# Designing a minibinder against a DUF3558 domain-containing protein

The target is a DUF3558 domain-containing protein from Saccharopolyspora elongata.

Target sequence: MRDRGGFDPCEILDQAAIRDAAMAGSADSAGGEGLYACKWMADNSVAVTVSFEVGALGSGSVPPVDLAGVPGIVAQVSADPPTCAVGWEHRKNANANGESEIVQIEIMNMGRVPMDPCANATKLAQQARAKLPTA

Starting binder: MMSVEELMFKLVKVRRKVIFSNSKEDLEEAAKDIIELYEIIKKEFPGYEPPEEIKESMKKLKAGDFKDVQDMKEHLYFLLNMLIEFLGEVKKLQ

Structure prediction before any mutation:
Amino acid sequence: MRDRGGFDPCEILDQAAIRDAAMAGSADSAGGEGLYACKWMADNSVAVTVSFEVGALGSGSVPPVDLAGVPGIVAQVSADPPTCAVGWEHRKNANANGESEIVQIEIMNMGRVPMDPCANATKLAQQARAKLPTA
Amino acid sequence: MMSVEELMFKLVKVRRKVIFSNSKEDLEEAAKDIIELYEIIKKEFPGYEPPEEIKESMKKLKAGDFKDVQDMKEHLYFLLNMLIEFLGEVKKLQ
């Protein structure tokens, strides 16, 4: 099970980082839709989600990215709207079943803003990794 | 009997599987999981009617007529987003 006393997914990244990744003037938290997640909806209809999950990552759809020595698995989730997720194993053996804690960043570009959602999600993932304590 | 939180947790795990999967086999497993969880949601929360968009999306999922693996992945991804949002609304009304 995820440790709810550790981190609030709405607190990991500052608002400036979210606005930059969404390429927007403002982005407000819409509240968590899933367990242990935070979603921001930007004024240009770009959505950013940060989530903590327990399990394992797959292999992704493109080569992984480097997140300061940890592989970030990249998934091109949708072409319309353009949507990309970057996820990484933050802590191994996070529960009694030996499953890892997964952190993922997801950008959904419903506004069709000129951007590369995978590059922007990667930048956010690098920033989030730098703010999370090492296990 | 499952709580809203427990069902949300299960849906989020399926959603991660869908996000990071590129195989038809994995997506077919996720589809079975979604169908099972949807039936549980209807059983556990009968006073909360799912939006028509969810009902239509579930019909398409059960029909299984997708153009390719990516089409199926996108359908499952958005359906899961709607189901998680629906459960969030159920939680607020309890």

All structures and effects described here are a structural model's predictions, plausible but not verified by experiment.

## Helix 4 and its partner, helix 1

The first candidate carries E74D and E85F, both on helix 4, and is expected to reduce affinity relative to the starting design, our initial baseline. Binder E74 rests against target S78; the shorter aspartate keeps that contact and adds a hydrogen bond to it. Binder position 85 has no lasting contact as either glutamate or phenylalanine. The contacts do not explain the loss, and neither substitution is kept.

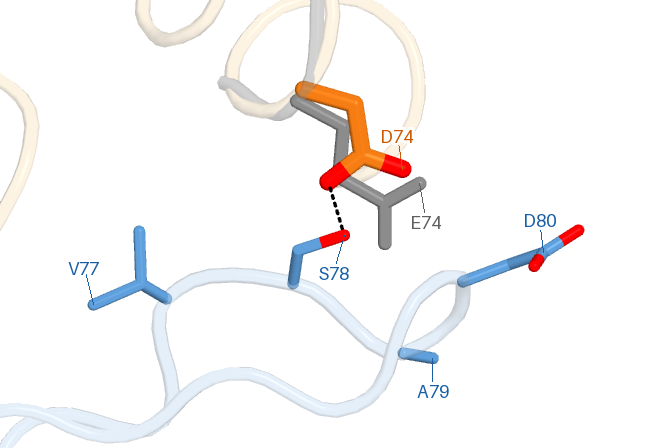
E74D beside target S78 and A79, with the old side chain in gray, the new one in orange and target residues in blue. Throughout, dashed lines are the polar contacts of just the one model drawn; some don't hold up in repeat predictions, and the text doesn't count them.

Combining F9Y, V12M, R15V and E74Q is expected to reduce affinity sharply. In the baseline, binder F9 lies against target M1 and L35, binder V12 meets target E53, and binder R15 forms a salt bridge with target E106. Valine cannot make that bridge, which may matter, but the candidate cannot be placed reliably on the target and no single substitution can be blamed.

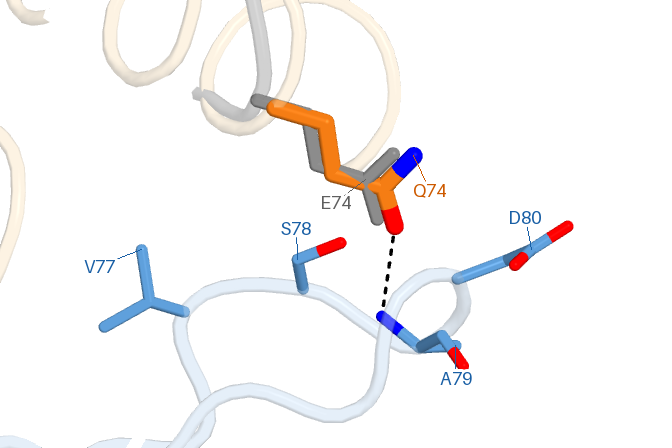
E74Q near target V77, S78, A79 and D80.

N81I with E85N, further along helix 4, is predicted to reduce affinity. Isoleucine only grazes target M108, as the asparagine did, and the binder's new N85 just reaches target E33. Such marginal contacts offer no clear reason for the decline, and the baseline stands.

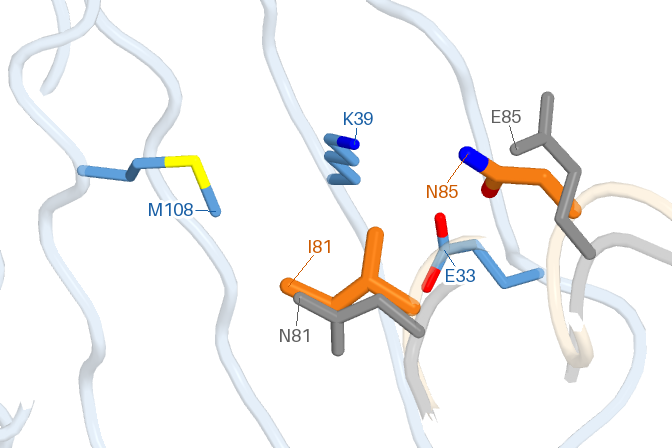
N81I and E85N with target E33, K39 and M108.

## The end of helix 1 and the following loop

R16Y alone is expected to leave affinity about the same. The arginine forms a salt bridge with target E53 and a hydrogen bond to the backbone of target A56. Tyrosine gives up the bridge but still lies against target E53 and I102, and bonds to the target backbone at A56 and G58. Binder K13 now pairs with target E53, which may compensate. The substitution is not adopted.

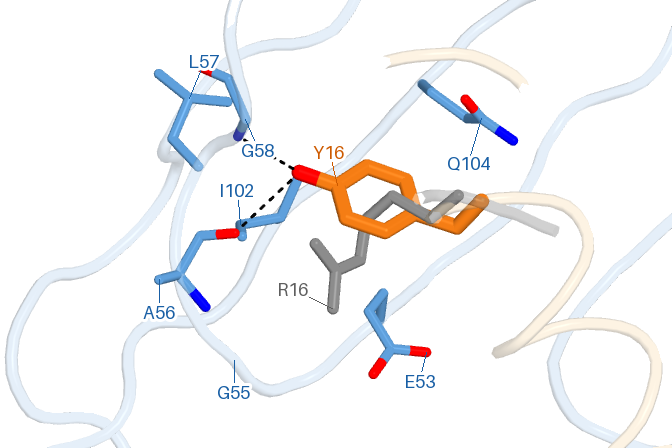
R16Y among target E53, A56, G58 and I102.

The next candidate, S23E in the loop after helix 1, is expected to enhance affinity. Neither serine nor glutamate holds a steady contact with the target, so the interface gives no direct explanation; an effect on the binder's own loop is possible. E23 joins the baseline.

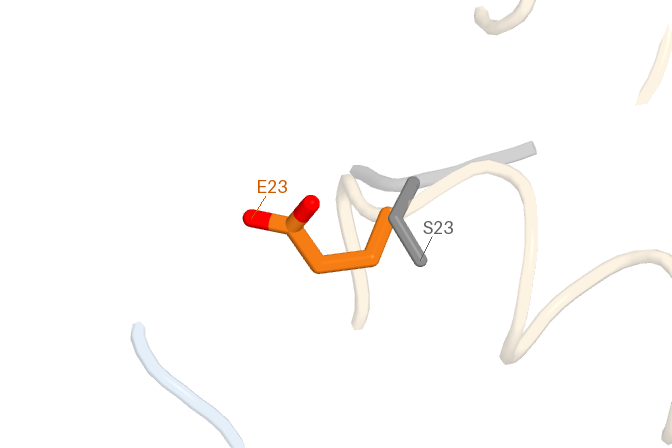
S23E, with no target residue near enough to be drawn.

## The helices across the target's strands

Introducing E74R and I84R on helix 4 is expected to reduce affinity. Binder R74 stays against target S78, but its backbone hydrogen bond goes to target D80, whereas the current baseline's glutamate bonds to target A79. Binder R84 gains salt bridges with target E33 and E53. Meanwhile, binder Q70 loses its bond to the backbone of target V77, binder F78 leaves target S78, and binder E85 approaches the like-charged target E33. These costs may outweigh the new bridges.

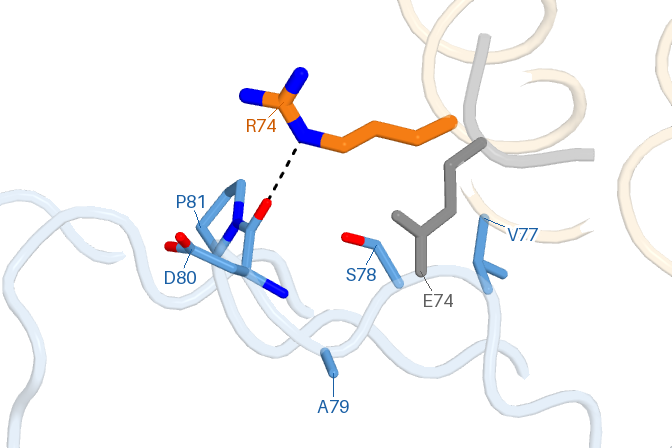
E74R alongside target S78, A79 and D80.

E5A paired with Y77K is predicted to reduce affinity greatly. Binder E5 has no steady partner, while binder Y77 covers target V77, T83 and M108 and hydrogen-bonds to target E106. The candidate has no dependable docking position. A flexible, charged lysine is probably a poor replacement for a ring on this largely nonpolar patch, though its effect is not isolated.

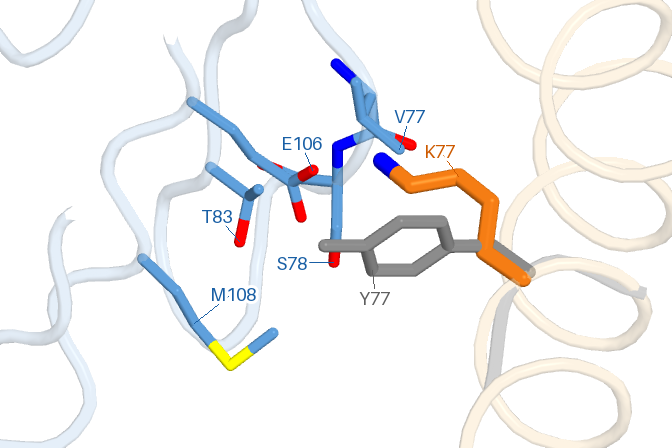
Y77K overlaid on the baseline's pose, near target V77, T83, E106 and M108.

A large reduction in affinity is also expected from R15Y with R16V. Binder Y15 keeps a hydrogen bond to target E106 in place of the salt bridge. Binder V16 still touches target E53, but loses the charge pairing and the bonds to the target backbone at V54 and A56. Since tyrosine was tolerated at position 16, the likelier costs are those backbone bonds, the charge at 15, or removing both charges together.

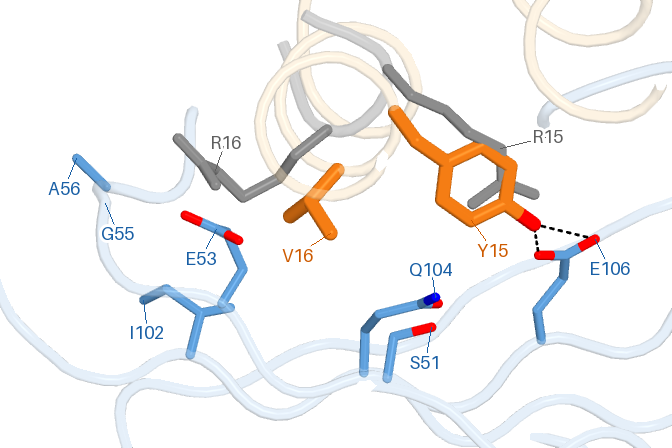
R15Y and R16V facing target E53, A56 and E106.

Together, F9Q, V12A, F20V and Y77F are expected to enhance affinity. Binder Q9 and A12 only brush the target loop around L35. Binder F77 keeps the ring on target V77, T83 and M108 without the hydroxyl's bond to target E106. Binder V20 touches just target G58, giving up the broad surface around target L57, I73 and A75 that phenylalanine covered. Binder R16 gains hydrogen bonds to target Q104 and the backbone of target L57, perhaps because its smaller neighbor leaves room. All four substitutions enter the baseline, and the credit cannot be divided.

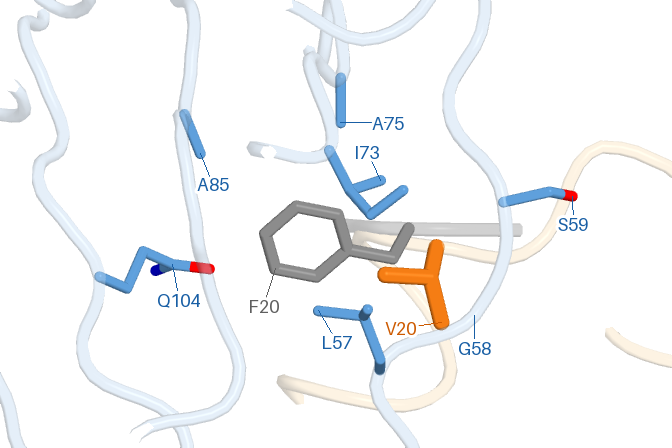
F20V with target L57, G58, I73, A75 and Q104.

## Polar contacts and the aromatic patch

The candidate with K13W, V20D, N22H and E74F is expected to reduce affinity severely. It replaces binder K13, which pairs with target E99, and binder N22 and E74, which bond to the target backbone at G60 and A79. It also puts a charge at position 20, near nonpolar target residues. Any of these could explain why no convincing bound arrangement emerges.

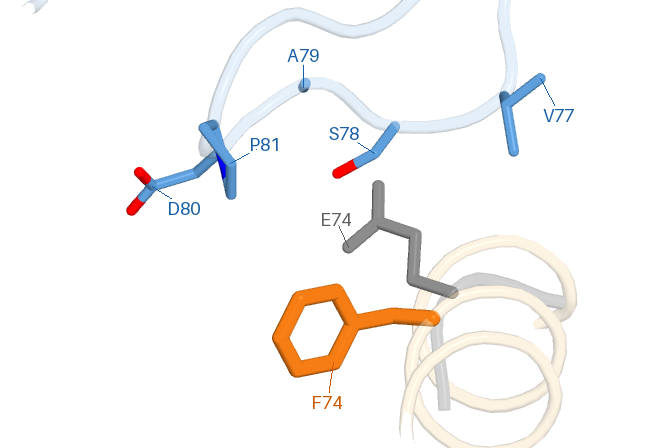
E74F superimposed on the baseline's pose, beside target S78, A79 and P81.

E74L by itself is predicted to reduce affinity greatly. The glutamate lies against target S78 and hydrogen-bonds to the backbone of target A79; with leucine, the binder's placement becomes uncertain. Leucine offers similar bulk but neither charge nor a hydrogen-bonding group, so this isolated change suggests that the target's strand end and loop need a polar partner.

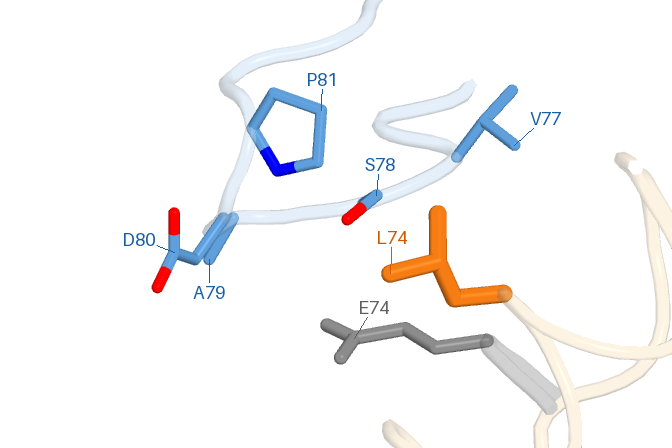
E74L next to target V77, S78 and A79.

With R16Y and F77T, expected affinity is again much reduced. The baseline's R16 bonds to target L57 and Q104, and its F77 spans target V77, T83, E106 and M108; the candidate has no reliable fit to compare. Threonine is probably too small for that patch. R16Y was neutral earlier, but the arginine then had different partners, so it may contribute here.

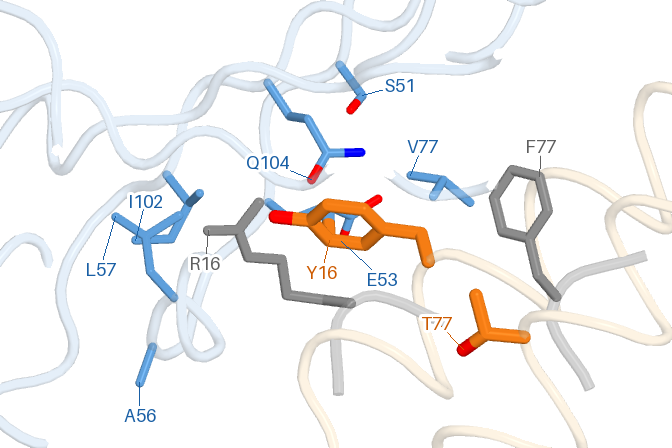
R16Y and F77T with target E53, L57, V77 and Q104.

A12L, R15H, F78S and K91H in combination are expected to reduce affinity steeply. Binder A12 and K91 only skim the target, whereas binder R15 bridges to target E53 and E106, and binder F78 sits against target S78, P81 and M108. The new complex is too uncertain to read. A shorter, mostly neutral histidine at 15 and the loss of the ring at 78 are plausible causes.

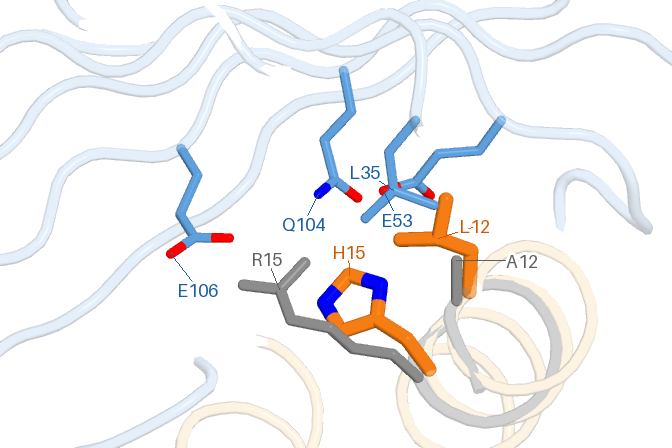
R15H and A12L laid onto the baseline's pose, near target L35, E53 and E106.

Next come Q9K, K13R, V20K and E74F, which are predicted to reduce affinity by a wide margin. Arginine could in principle preserve binder K13's bridge to target E99, but phenylalanine cannot reproduce binder E74's bond to target A79. No trustworthy pose results. That agrees with E74L, although the added lysines may also hurt.

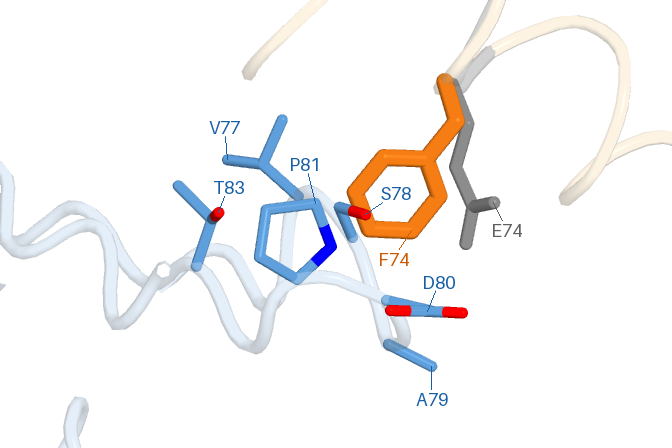
E74F placed in the baseline's pose, with target S78, A79 and T83.

## The surface beneath binder position 20

V20F, L27F, I40R and S57G are expected to leave affinity essentially unchanged. The last three lie on helices 2 and 3 and make no steady target contact. Binder F20 again covers target L57, I73, A75, A85, G87 and Q104, with a main-chain hydrogen bond to target G60, while binder R16 loses its bonds to target L57 and Q104. Packing and hydrogen bonding appear to trade off, and the baseline keeps V20.

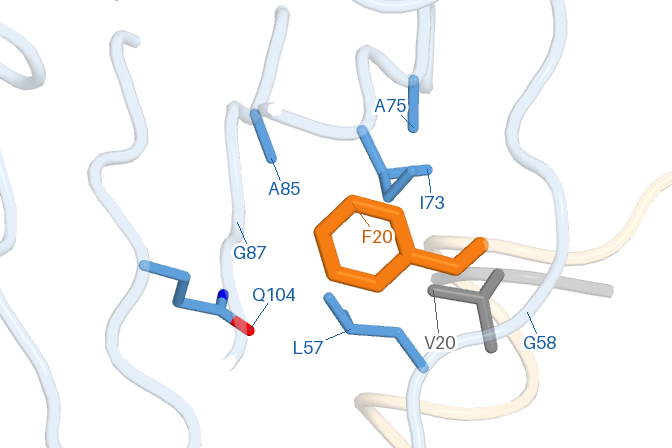
V20F against target L57, I73, A75 and Q104.

When V20F comes with Q9Y, M58I and F77Y, the candidate is expected to reduce affinity. The ring at 20 regains its broad contact, and binder R16 loses the same bonds. Binder Y77 recovers the bond to target E106, and binder I58 has no steady target contact. Binder Y9 meets target Y36, while binder M8 shifts from target L35 to G34. Helix 1 may sit less favorably, but the contacts do not single out a cause.

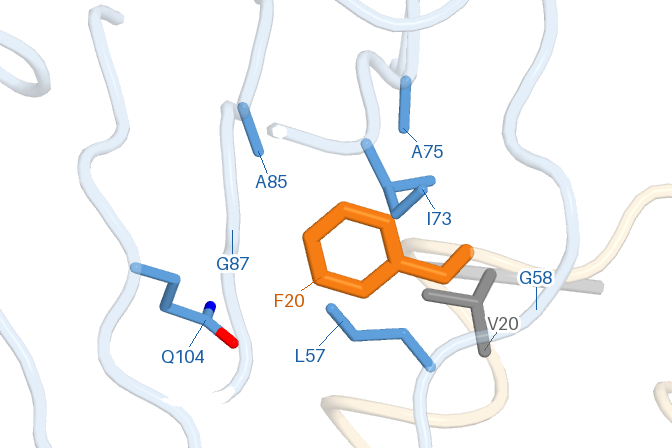
V20F amid target L57, I73, A85 and G87.

## The start of helix 1 and the face of helix 4

E5K with V69A is expected to enhance affinity. Near the start of helix 1, lysine settles against target G34, where glutamate had no lasting contact. A positive charge may suit a loop that also carries target E33, although no salt bridge appears. Binder position 69 has no steady target contact before or after, but an indirect contribution remains possible. Both substitutions pass into the baseline.

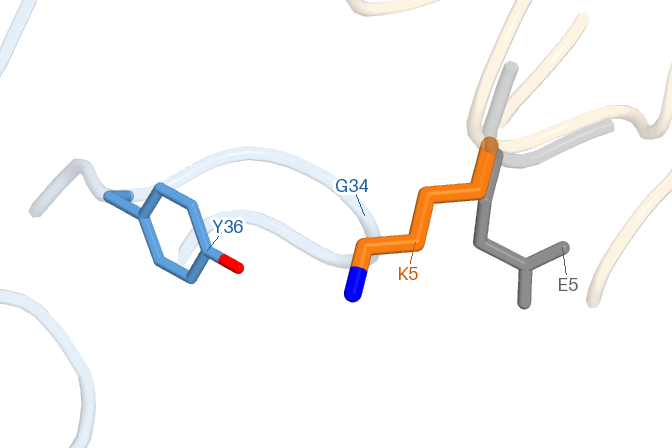
E5K near target G34 and Y36.

For K73Y with E74Q, the prediction is greatly reduced affinity. Binder K73 only just reaches target Q76 and V77, while binder E74 holds its bond to target A79. The candidate finds no well-defined position. Glutamine can hydrogen-bond, so polarity alone may be insufficient at 74, or the bulky tyrosine may interfere.

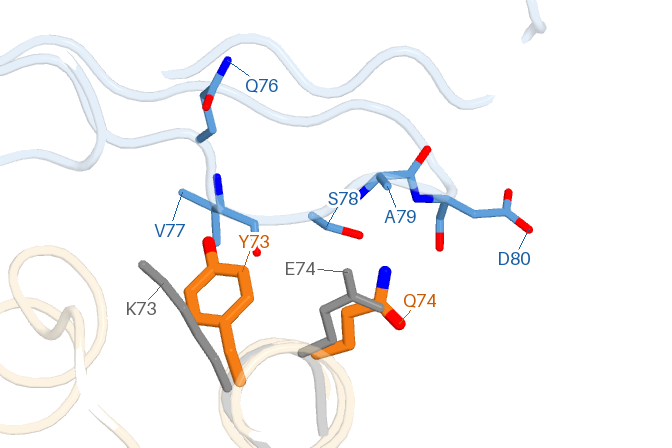
K73Y and E74Q overlaid on the baseline's pose, along target Q76 to D80.

The combination of R15K, F77E, I84V and K91R is expected to reduce affinity drastically. Binder I84 and K91 are peripheral, and lysine retains the charge that binder R15 offers target E106. F77E, however, swaps a ring for a carboxylate beside that same target glutamate. Lost packing and repulsion are reasonable suspects, though the bound geometry is unresolved. The baseline is retained.

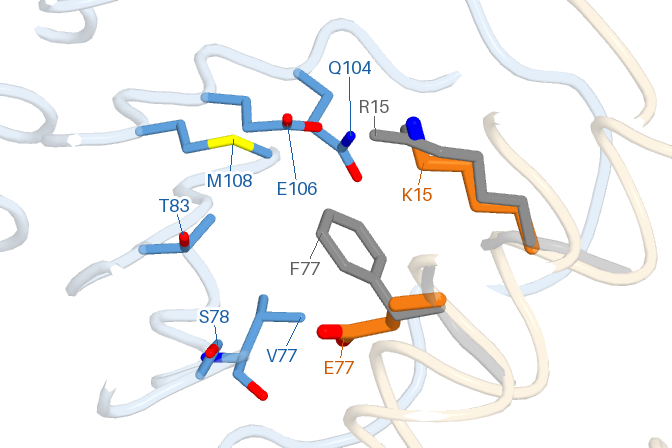
F77E and R15K set into the baseline's pose, with target V77, T83, E106 and M108.

## What this target wants from a binder

The best design carries E5K, F9Q, V12A, F20V, S23E, V69A and Y77F, which together are expected to enhance affinity greatly over the start.

Final binder: MMSVKELMQKLAKVRRKVIVSNEKEDLEEAAKDIIELYEIIKKEFPGYEPPEEIKESMKKLKAGDFKDAQDMKEHLFFLLNMLIEFLGEVKKLQ

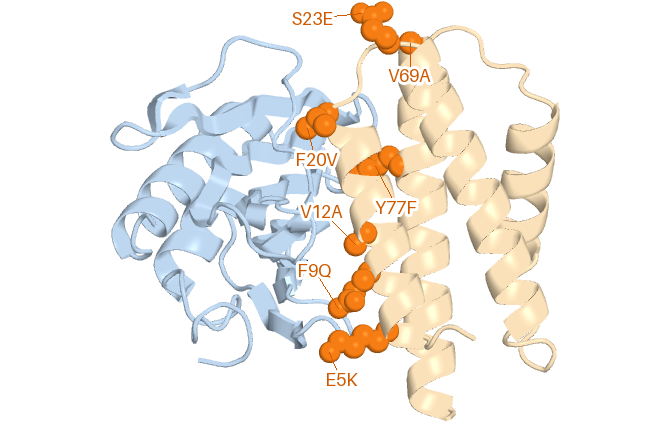
The whole final complex, with the target in pale blue, the binder in pale orange and side chains that differ from the start as orange spheres.

On binder helix 4, the predictions favor aromatic rings at 77 and 78 over the patch formed by target V77, P81, T83 and M108; a hydroxyl at 77 is dispensable. They also favor glutamate at 74, which joins binder Q70 in bonding to the target backbone. Every candidate that replaces E74 fares worse, although only leucine is tested alone.

On binder helix 1, they favor positive side chains at 13 and 15, facing target E99 and E106, and a long hydrogen-bonding residue at 16 that reaches the target backbone around A56 to G58. Binder M8 and I19 add packing, and binder N22 bonds to target G60. Position 20 accommodates valine or phenylalanine, with valine apparently leaving more room for R16. Binder E23 is favored for reasons the contacts do not show, and K5 is favored in company with A69.

The predictions argue against small or charged residues at binder position 77, nonpolar ones at 74, and removing both arginines at 15 and 16. Added salt bridges or broader packing need not raise predicted affinity when existing hydrogen bonds to the target backbone are lost along the way.